# Redesigning a minibinder against the chaperone Skp

The target is the outer membrane chaperone Skp (OmpH) from the Bacteroidota/Chlorobiota group.

Target sequence: MKKLLIIITIMFLTNHSFSQELKIGYTNVEYILSFLPETKQVQAEVQAYGTQLQNQLQSKITDFQSKADVFQKSAATLTDIIRADKQEELQNLQASIQKFQTEAQTSIQKKEQDLFKPLFEKISNAINTVSEKNNYSHVFSAGVPGVDVLLYARPSDDISLLVFEELGIDPPPTQE

Starting binder: QAEAEIKEFIASLAKSFAEAEEQFLRSVFSDEDGSDDGGGFRRSRRAIYLLIFLDLALQFQKFLEKILKNVDKA

A model of the two together, with the target as the first chain:
């Protein structure tokens, strides 16, 4: 009797150890991001930053064009040494413009990433909270272009409405 | 003679600008991703890059037209 009771107890305990509960949800993080009130402000700030860099690049191009125009009109009357010096100046200005253009692109990308980072963290935290409250074991990102991880998912496994509620955002009307 | 060397130098600068602009455009649009239903995040990035590109393309065209007009006159 006692040995049989111990065996049954061990089997019961081992069955609990093998039980894994999977509850899989999904959401489109970029869709949620598009409805955050902060998103429009961040987009405006990135655009204003890009405009500042565009204005600086404009000034460099205008300076180059002015100097190139003067050179074209007067270079034939210059000594060989002065002409070579002016040619080098124009080549250096062109290289400076190209370098600034590349750096501006990188700087805009970083500015965008830095400004959106806290918004992505806000969504990530909301997803974590929703998942813990509703016992989701995994939540997949949906709607990533070029990476089709979810070929099919039930509409009922879409946690986006729960995430909107957690964020305190009115969700858009239900779409078909 | 000197005018021919100046013309060749200016044409070389214009070509170098055209190549630099093409490389810049390629880097801006080679952010790649297929560009389908990207969220507003990706569209915002494209809009900013397109503003910079359009302005530069217009000025590059004006520069080439002005330089080529002056060279042809000589």
């Amino acid at each position: 009797m006692k040995k049989l009771l111990i065996i049954i107890t061990i089997m019961f305990l081992t069955n609990h150890s093998f039980s894994q509960e999977l509850k899989i949800g999904y959401t489109n993080v970029e869709y949620i991001l598009s409805f955050l009130p902060e998103t429009k402000q961040v987009q405006a700030e990135v655009q204003a930053y890009g405009t500042q860099l565009q204005n600086q690049l404009q000034s460099k191009i205008t300076d180059f064009q002015s100097k190139a125009d003067v050179f074209q009109k007067s270079a034939a009357t210059l000594t060989d040494i002065i002409r070579a010096d002016k040619q080098e100046e124009l080549q250096n200005l062109q290289a400076s413009i190209q370098k600034f253009q590349t750096e501006a692109q990188t700087s805009i990308q970083k500015k965008e990433q830095d400004l959106f980072k806290p918004l992505f963290e806000k969504i990530s935290n909301a997803i974590n909270t929703v998942s813990e409250k509703n016992n989701y074991s995994h939540v997949f990102s949906a709607g990533v272009p070029g990476v089709d991880v979810l070929l099919y998912a039930r509409p009922s496994d879409d946690i986006s409405l729960l995430v909107f509620e957690e964020l305190g955002i009115d969700p858009p009307p239900t779409q078909e | 003679q000197a005018e021919a060397e100046i013309k060749e130098f200016i044409a070389s600068l214009a070509k170098s600008f055209a190549e630099a602009e093409e490389q810049f455009l390629r880097s801006v649009f080679s952010d790649e991703d297929g560009s389908d239903d990207g969220g507003g995040f990706r569209r915002s990035r494209r809009a900013i890059y397109l503003l910079i590109f359009l302005d530069l393309a217009l000025q590059f065209q004006k520069f080439l037209e002005k330089i080529l007009k002056n060279v042809d006159k000589a």

All structures and binding outcomes here were computed by a model, not measured.

## Arg42→Phe

Predicted affinity rose with Arg42→Phe, in the binder's second helix. The arginine had only grazed the target's Glu30, whereas the phenylalanine settled against Glu112, Gln113, Phe116 and Phe120. A ring probably suited those two aromatic target residues better than a charged side chain did. This mutant became the best design so far.

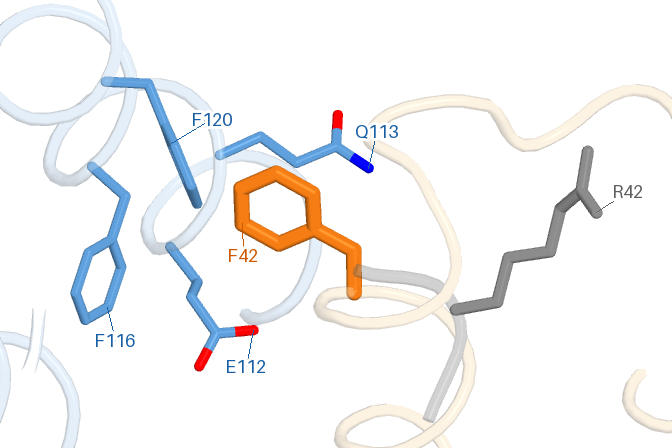
Arg42→Phe, with the old side chain in gray, the new one in orange, and the target's Glu112, Gln113, Phe116 and Phe120 in blue. Dashes in these pictures mark polar contacts in a single prediction; the text goes by what most predictions agree on, which may be fewer bonds.

## Phe17→Gln and Arg45→Gln

The mutant combining Phe17→Gln and Arg45→Gln was superior by the score. In the binder's first helix, Phe17 had hardly reached the target's Gln94 and Gln98, but Gln17 hydrogen-bonded to both. In the second helix, Gln45 gave up the arginine's salt bridge to target Glu112. The new amide pairing may have outweighed that loss, though neither change was tested alone. Both were carried forward.

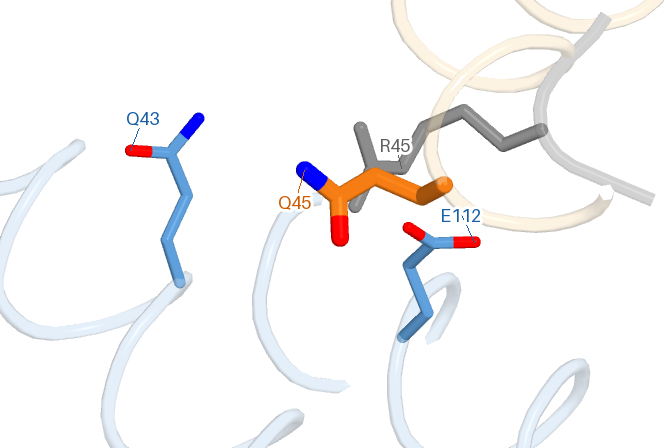
Arg45→Gln beside the target's Gln43 and Glu112.

## Gln17→Met and Phe53→Tyr

With Gln17→Met and Phe53→Tyr, predicted affinity fell sharply, and both changes were dropped. The model could not place this binder reliably. Methionine cannot reproduce Gln17's hydrogen bonds, and tyrosine added a hydroxyl to a second-helix ring that had nestled among the target's Leu53, Leu57, Ala104 and Ile108. Either could have been responsible.

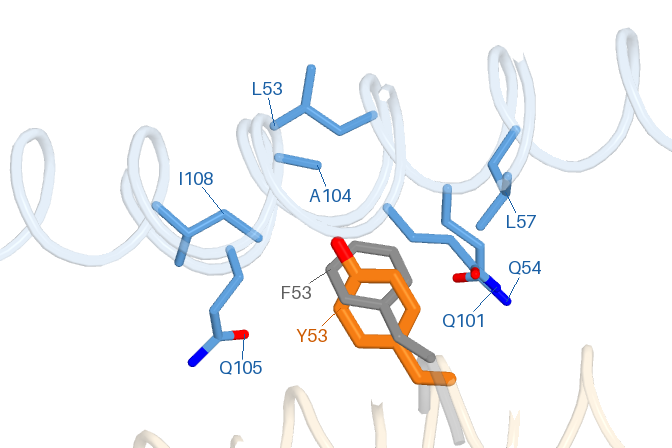
Phe53→Tyr with target residues including Leu53, Leu57, Ala104 and Ile108.

## Ile6→Val and Leu64→Ile

Ile6→Val and Leu64→Ile together raised predicted affinity, giving a new best design so far. Early in the first helix, the smaller valine kept contact with the target's Ala75 and traded Ala76 and Arg83 for Phe71. The binder's Ile64 lay against the target's Phe64, as leucine had, and binder Asn70 gained a hydrogen bond to target Gln72. The fit may have improved subtly, but neither change can be credited separately.

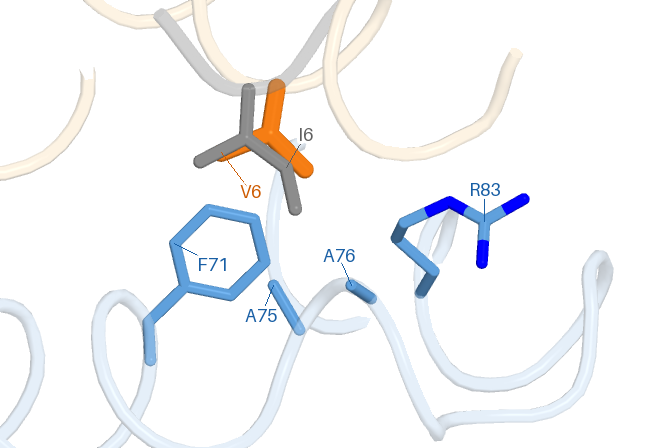
Ile6→Val near the target's Phe71, Ala75, Ala76 and Arg83.

## Ser16→Leu and Gly40→Ser

The mutant carrying Ser16→Leu and Gly40→Ser was far inferior by the score and was set aside. The binder's Ser16 had hydrogen-bonded to target Gln98; leucine could not, and made little contact in return. Neighboring Gln17 also lost its bond to target Gln94. At the start of the second helix, Ser40 merely brushed target Glu30, so the disturbed hydrogen bonds looked the likelier cause.

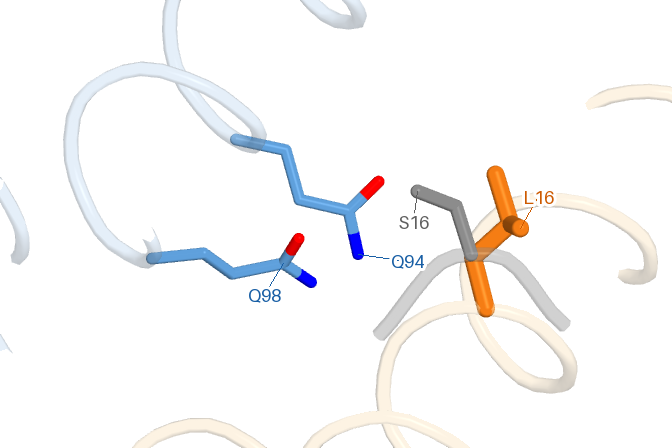
Ser16→Leu opposite the target's Gln94 and Gln98.

## Phe9→Leu and Phe41→Ile

Predicted affinity dropped steeply after Phe9→Leu and Phe41→Ile, and neither was kept. In the first helix, Leu9 still touched the target's Phe71, Gln87 and Gln91 but no longer reached Leu90. In the second, Ile41 retained a backbone hydrogen bond to target Glu30 and picked up Ser34, while losing Thr39, Gln43 and Phe116. The smaller side chains apparently could not cover as much surface as the rings.

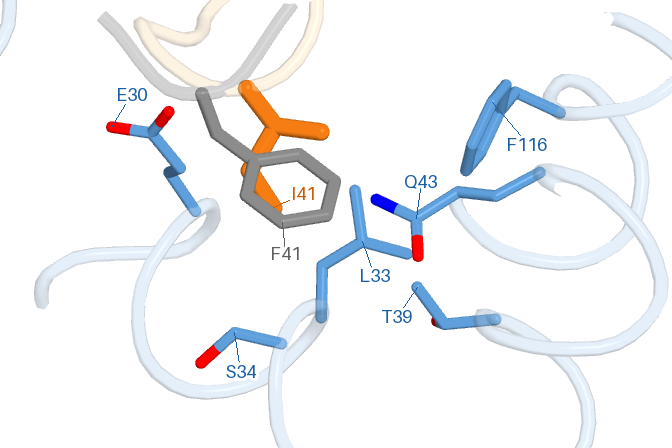
Phe41→Ile with the target's Glu30, Ser34, Thr39, Gln43 and Phe116.

## Leu13→Met and Ile67→Asn

Pairing Leu13→Met with Ile67→Asn gave a much inferior mutant by the score, which was discarded. Met13 kept the backbone hydrogen bond to target Gln94 but shifted from Gln91 toward Phe64 and Leu90. Asn67, late in the second helix, still rested on target Gln72. The binder's Gln17 and Asn70 lost their hydrogen bonds to Gln94 and Gln72, respectively, so either change may have unsettled a neighbor.

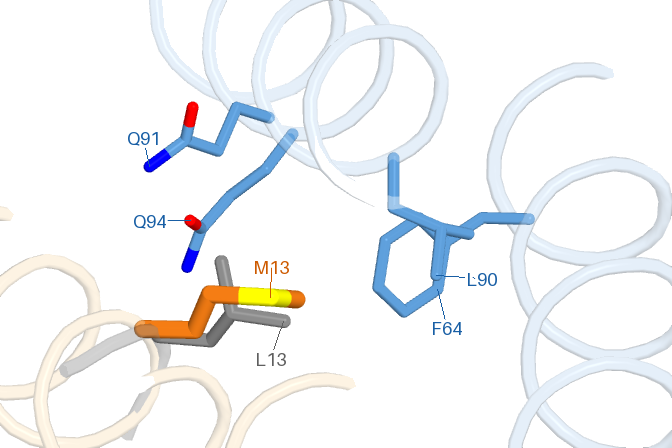
Leu13→Met among the target's Phe64, Leu90, Gln91 and Gln94.

## Leu13→Val

On its own, Leu13→Val caused a large fall in predicted affinity, so leucine stayed. It had lain against the target's Gln91 and Gln94, while the valine mutant had no dependable docked structure. Valine is shorter and less favorable in a helix, and either property could have mattered.

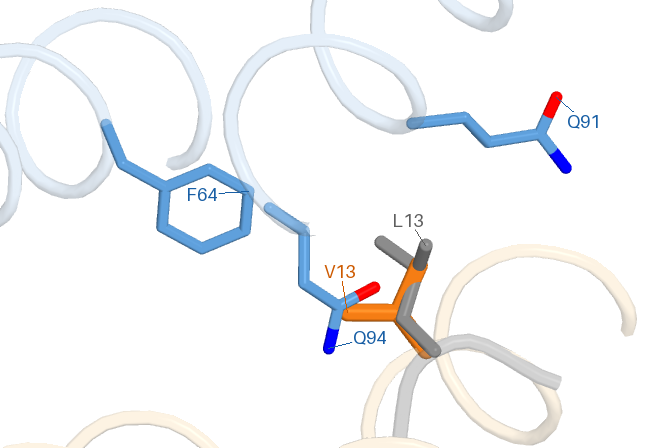
Leu13→Val with the target's Phe64, Gln91 and Gln94.

## Gln17→Asn and Gly40→Val

Gln17→Asn with Gly40→Val proved far inferior by the score, and the pair was rejected. Asparagine has the same amide as glutamine on a chain one carbon shorter, and it lost the hydrogen bonds to the target's Gln94 and Gln98. Val40 gained a backbone bond to target Glu30 and contact with Pro145. Reach at binder position 17 probably mattered, although the valine could also have carried a cost.

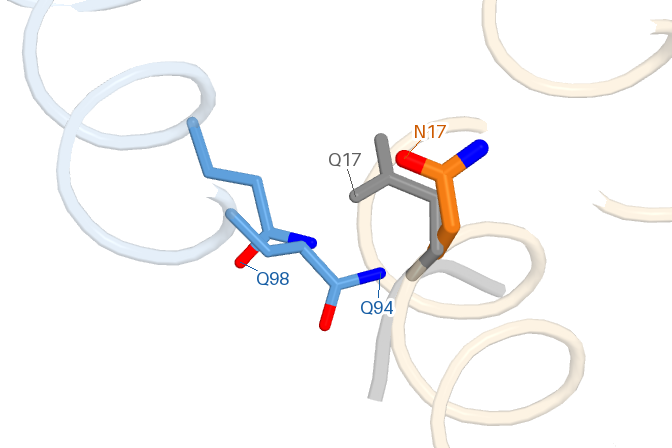
Gln17→Asn facing the target's Gln94 and Gln98.

## Phe9→Met

Predicted affinity fell a long way with Phe9→Met alone, and the change was not adopted. The ring had sat among the target's Phe71, Gln87, Leu90 and Gln91; with methionine, the binder's position was uncertain. As with leucine earlier, a greasy side chain seemed a poor substitute for a broad, rigid ring.

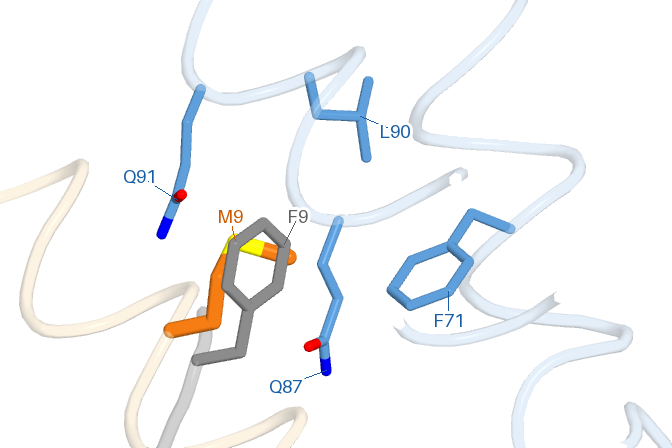
Phe9→Met with the target's Phe71, Gln87, Leu90 and Gln91.

## Gly40→Ser

Gly40→Ser by itself left predicted affinity about level, and glycine was retained. Where glycine had scarcely met the target, serine made a backbone hydrogen bond to Glu30 and touched Pro145, though the binder's Phe24 and Phe63 lost some contact. This result pointed to Ser16→Leu as the main liability in the earlier pair.

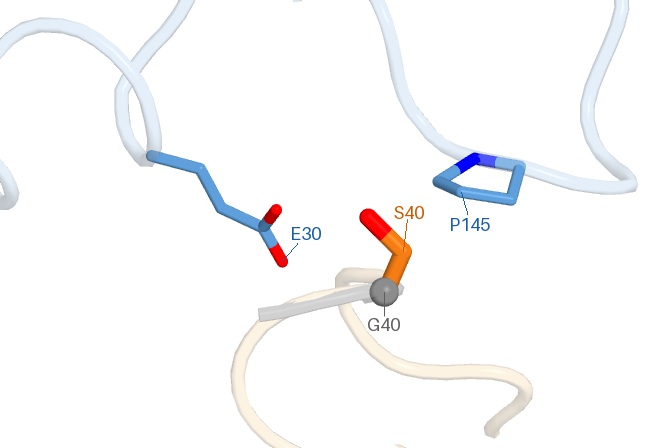
Gly40→Ser next to the target's Glu30 and Pro145.

## Phe24→Ser and Tyr49→Phe

The mutant with Phe24→Ser and Tyr49→Phe was roughly equal by the score, so the best design so far stood. In the first helix, Ser24 surrendered nearly all the ring's contact with the target's Gln101, Thr102 and Gln105. In the second, Phe49 lost the hydrogen bond to target Gln47's backbone but stayed against Gln47, Gly50 and Ile108, adding Thr51. The lost contacts may have been dispensable, or the changes may have offset each other.

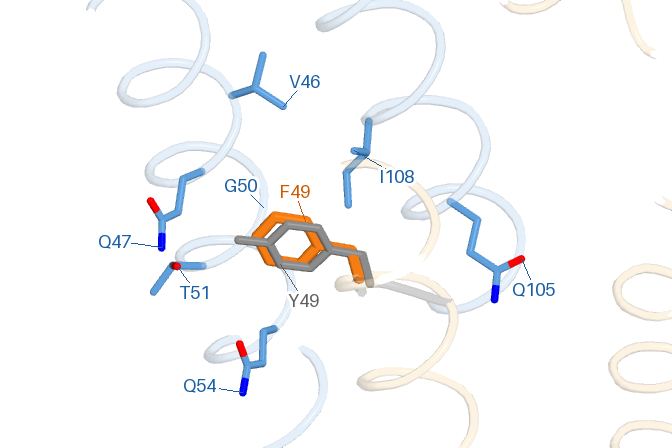
Tyr49→Phe with target residues including Gln47, Gly50, Thr51 and Ile108.

## Glu5→Gln and Gln17→Leu

Glu5→Gln and Gln17→Leu lowered predicted affinity greatly and were not carried forward. Neutralizing the binder's Glu5 removed its salt bridge to target Arg83. Leu17 leaned on the target's Phe64 and Gln94 but could not replace glutamine's hydrogen bonds. New nonpolar contacts along the first helix apparently did not make up for the polar ones lost.

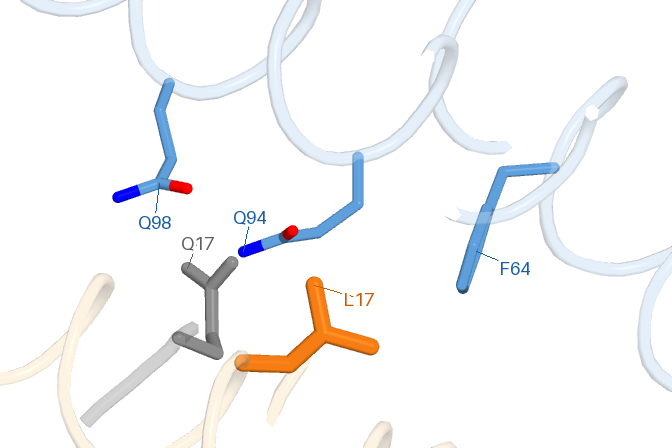
Gln17→Leu near the target's Phe64, Gln94 and Gln98.

## Glu21→Lys and Ile64→Glu

By the score, the mutant bearing Glu21→Lys and Ile64→Glu was markedly inferior, and it was abandoned. No trustworthy complex emerged. Lysine reversed the charge of a binder residue that had hydrogen-bonded to target Gln101, while glutamate put a charge where isoleucine had met the target's Phe64 ring. Either change was a plausible cause.

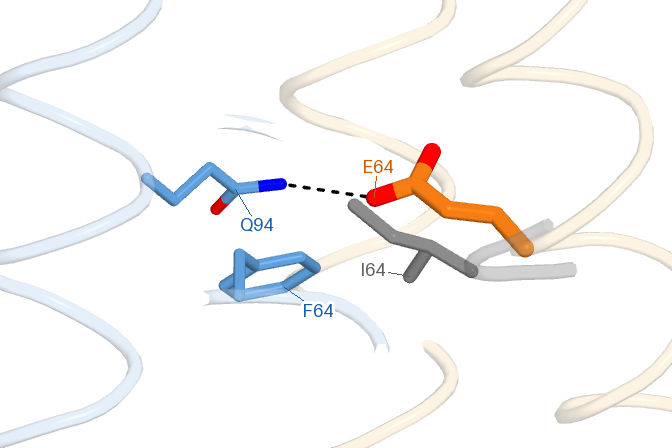
The binder's Ile64→Glu with the target's Phe64 and Gln94.

## Phe9→Leu and Arg46→Met

A large fall in predicted affinity followed Phe9→Leu and Arg46→Met, so both were reverted. The model found no convincing placement. Arg46, in the second helix, had rested on target Gln109, and its contribution was not isolated. Losing the binder's Phe9 ring beside target Phe71 and Leu90 was the stronger suspect, given the result with Phe9→Met alone.

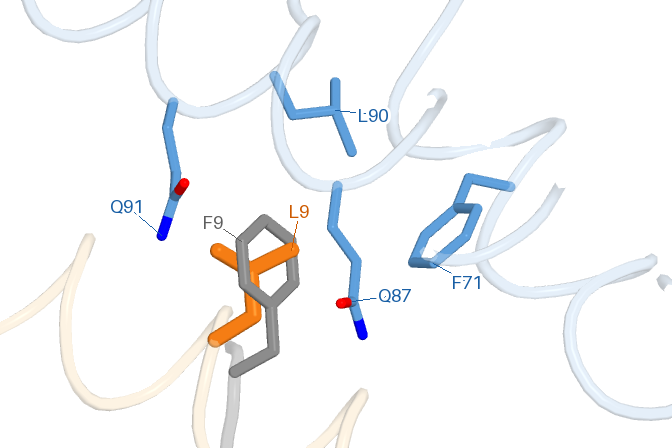
Phe9→Leu with the target's Phe71, Gln87, Leu90 and Gln91.

## Leu56→Ile and Phe60→Tyr

Leu56→Ile and Phe60→Tyr, both in the second helix, were together far inferior by the score and were not kept. Ile56 still touched target Leu57 and added Gln54, while Tyr60 kept the ring's contacts with Ile61, Phe64, Gln94 and Ile97. These local contacts did not explain the drop. Elsewhere, the binder's Gln17 and Tyr49 lost hydrogen bonds to target Gln94 and Gln47, perhaps because the helices shifted.

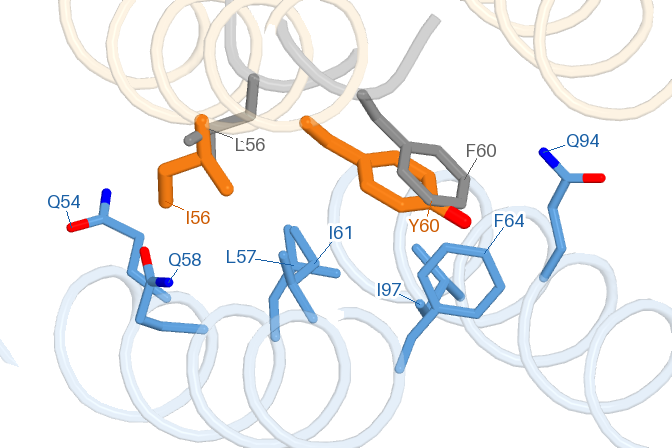
Leu56→Ile and Phe60→Tyr with target residues including Gln54, Leu57, Ile61, Phe64 and Ile97.

## The final design

The best design overall carried Ile6→Val, Phe17→Gln, Arg42→Phe, Arg45→Gln and Leu64→Ile. It was far superior to the starting binder by the score, and its interface was modelled with confidence.

Final binder: QAEAEVKEFIASLAKSQAEAEEQFLRSVFSDEDGSDDGGGFFRSQRAIYLLIFLDLALQFQKFIEKILKNVDKA

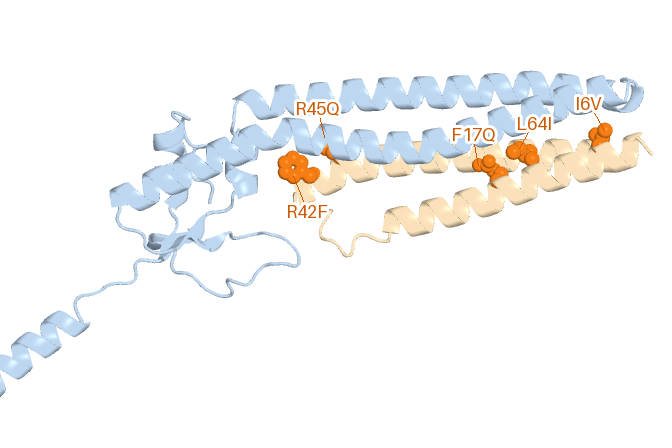
The whole final complex, with the target in pale blue, the binder in pale orange, and side chains that differ from the start as orange spheres.

## What Skp wants from a binder

The predictions favor phenylalanine at binder position 9, against the target's Phe71 and Leu90, and at 42, against Phe116 and Phe120. Leucine is preferred at binder position 13, beside target Gln91 and Gln94. These preferences rest on single changes.

Facing the target's Gln94 and Gln98, the predictions favor hydrogen-bonding side chains of the right length: serine at binder position 16 and glutamine at 17. Paired changes also suggest keeping the binder's Phe41, Phe53 and Phe60, nonpolar residues at 6, 56, 64 and 67, and Glu5 and Glu21 opposite target Arg83 and Gln101. Binder positions 24, 40 and 49 appear more tolerant.

The modelled results argue against removing the ring at binder position 9, shortening Leu13, or making 16 and 17 greasy. More tentatively, they discourage adding hydroxyls to the rings at 53 and 60 or placing a charge against the target's Phe64.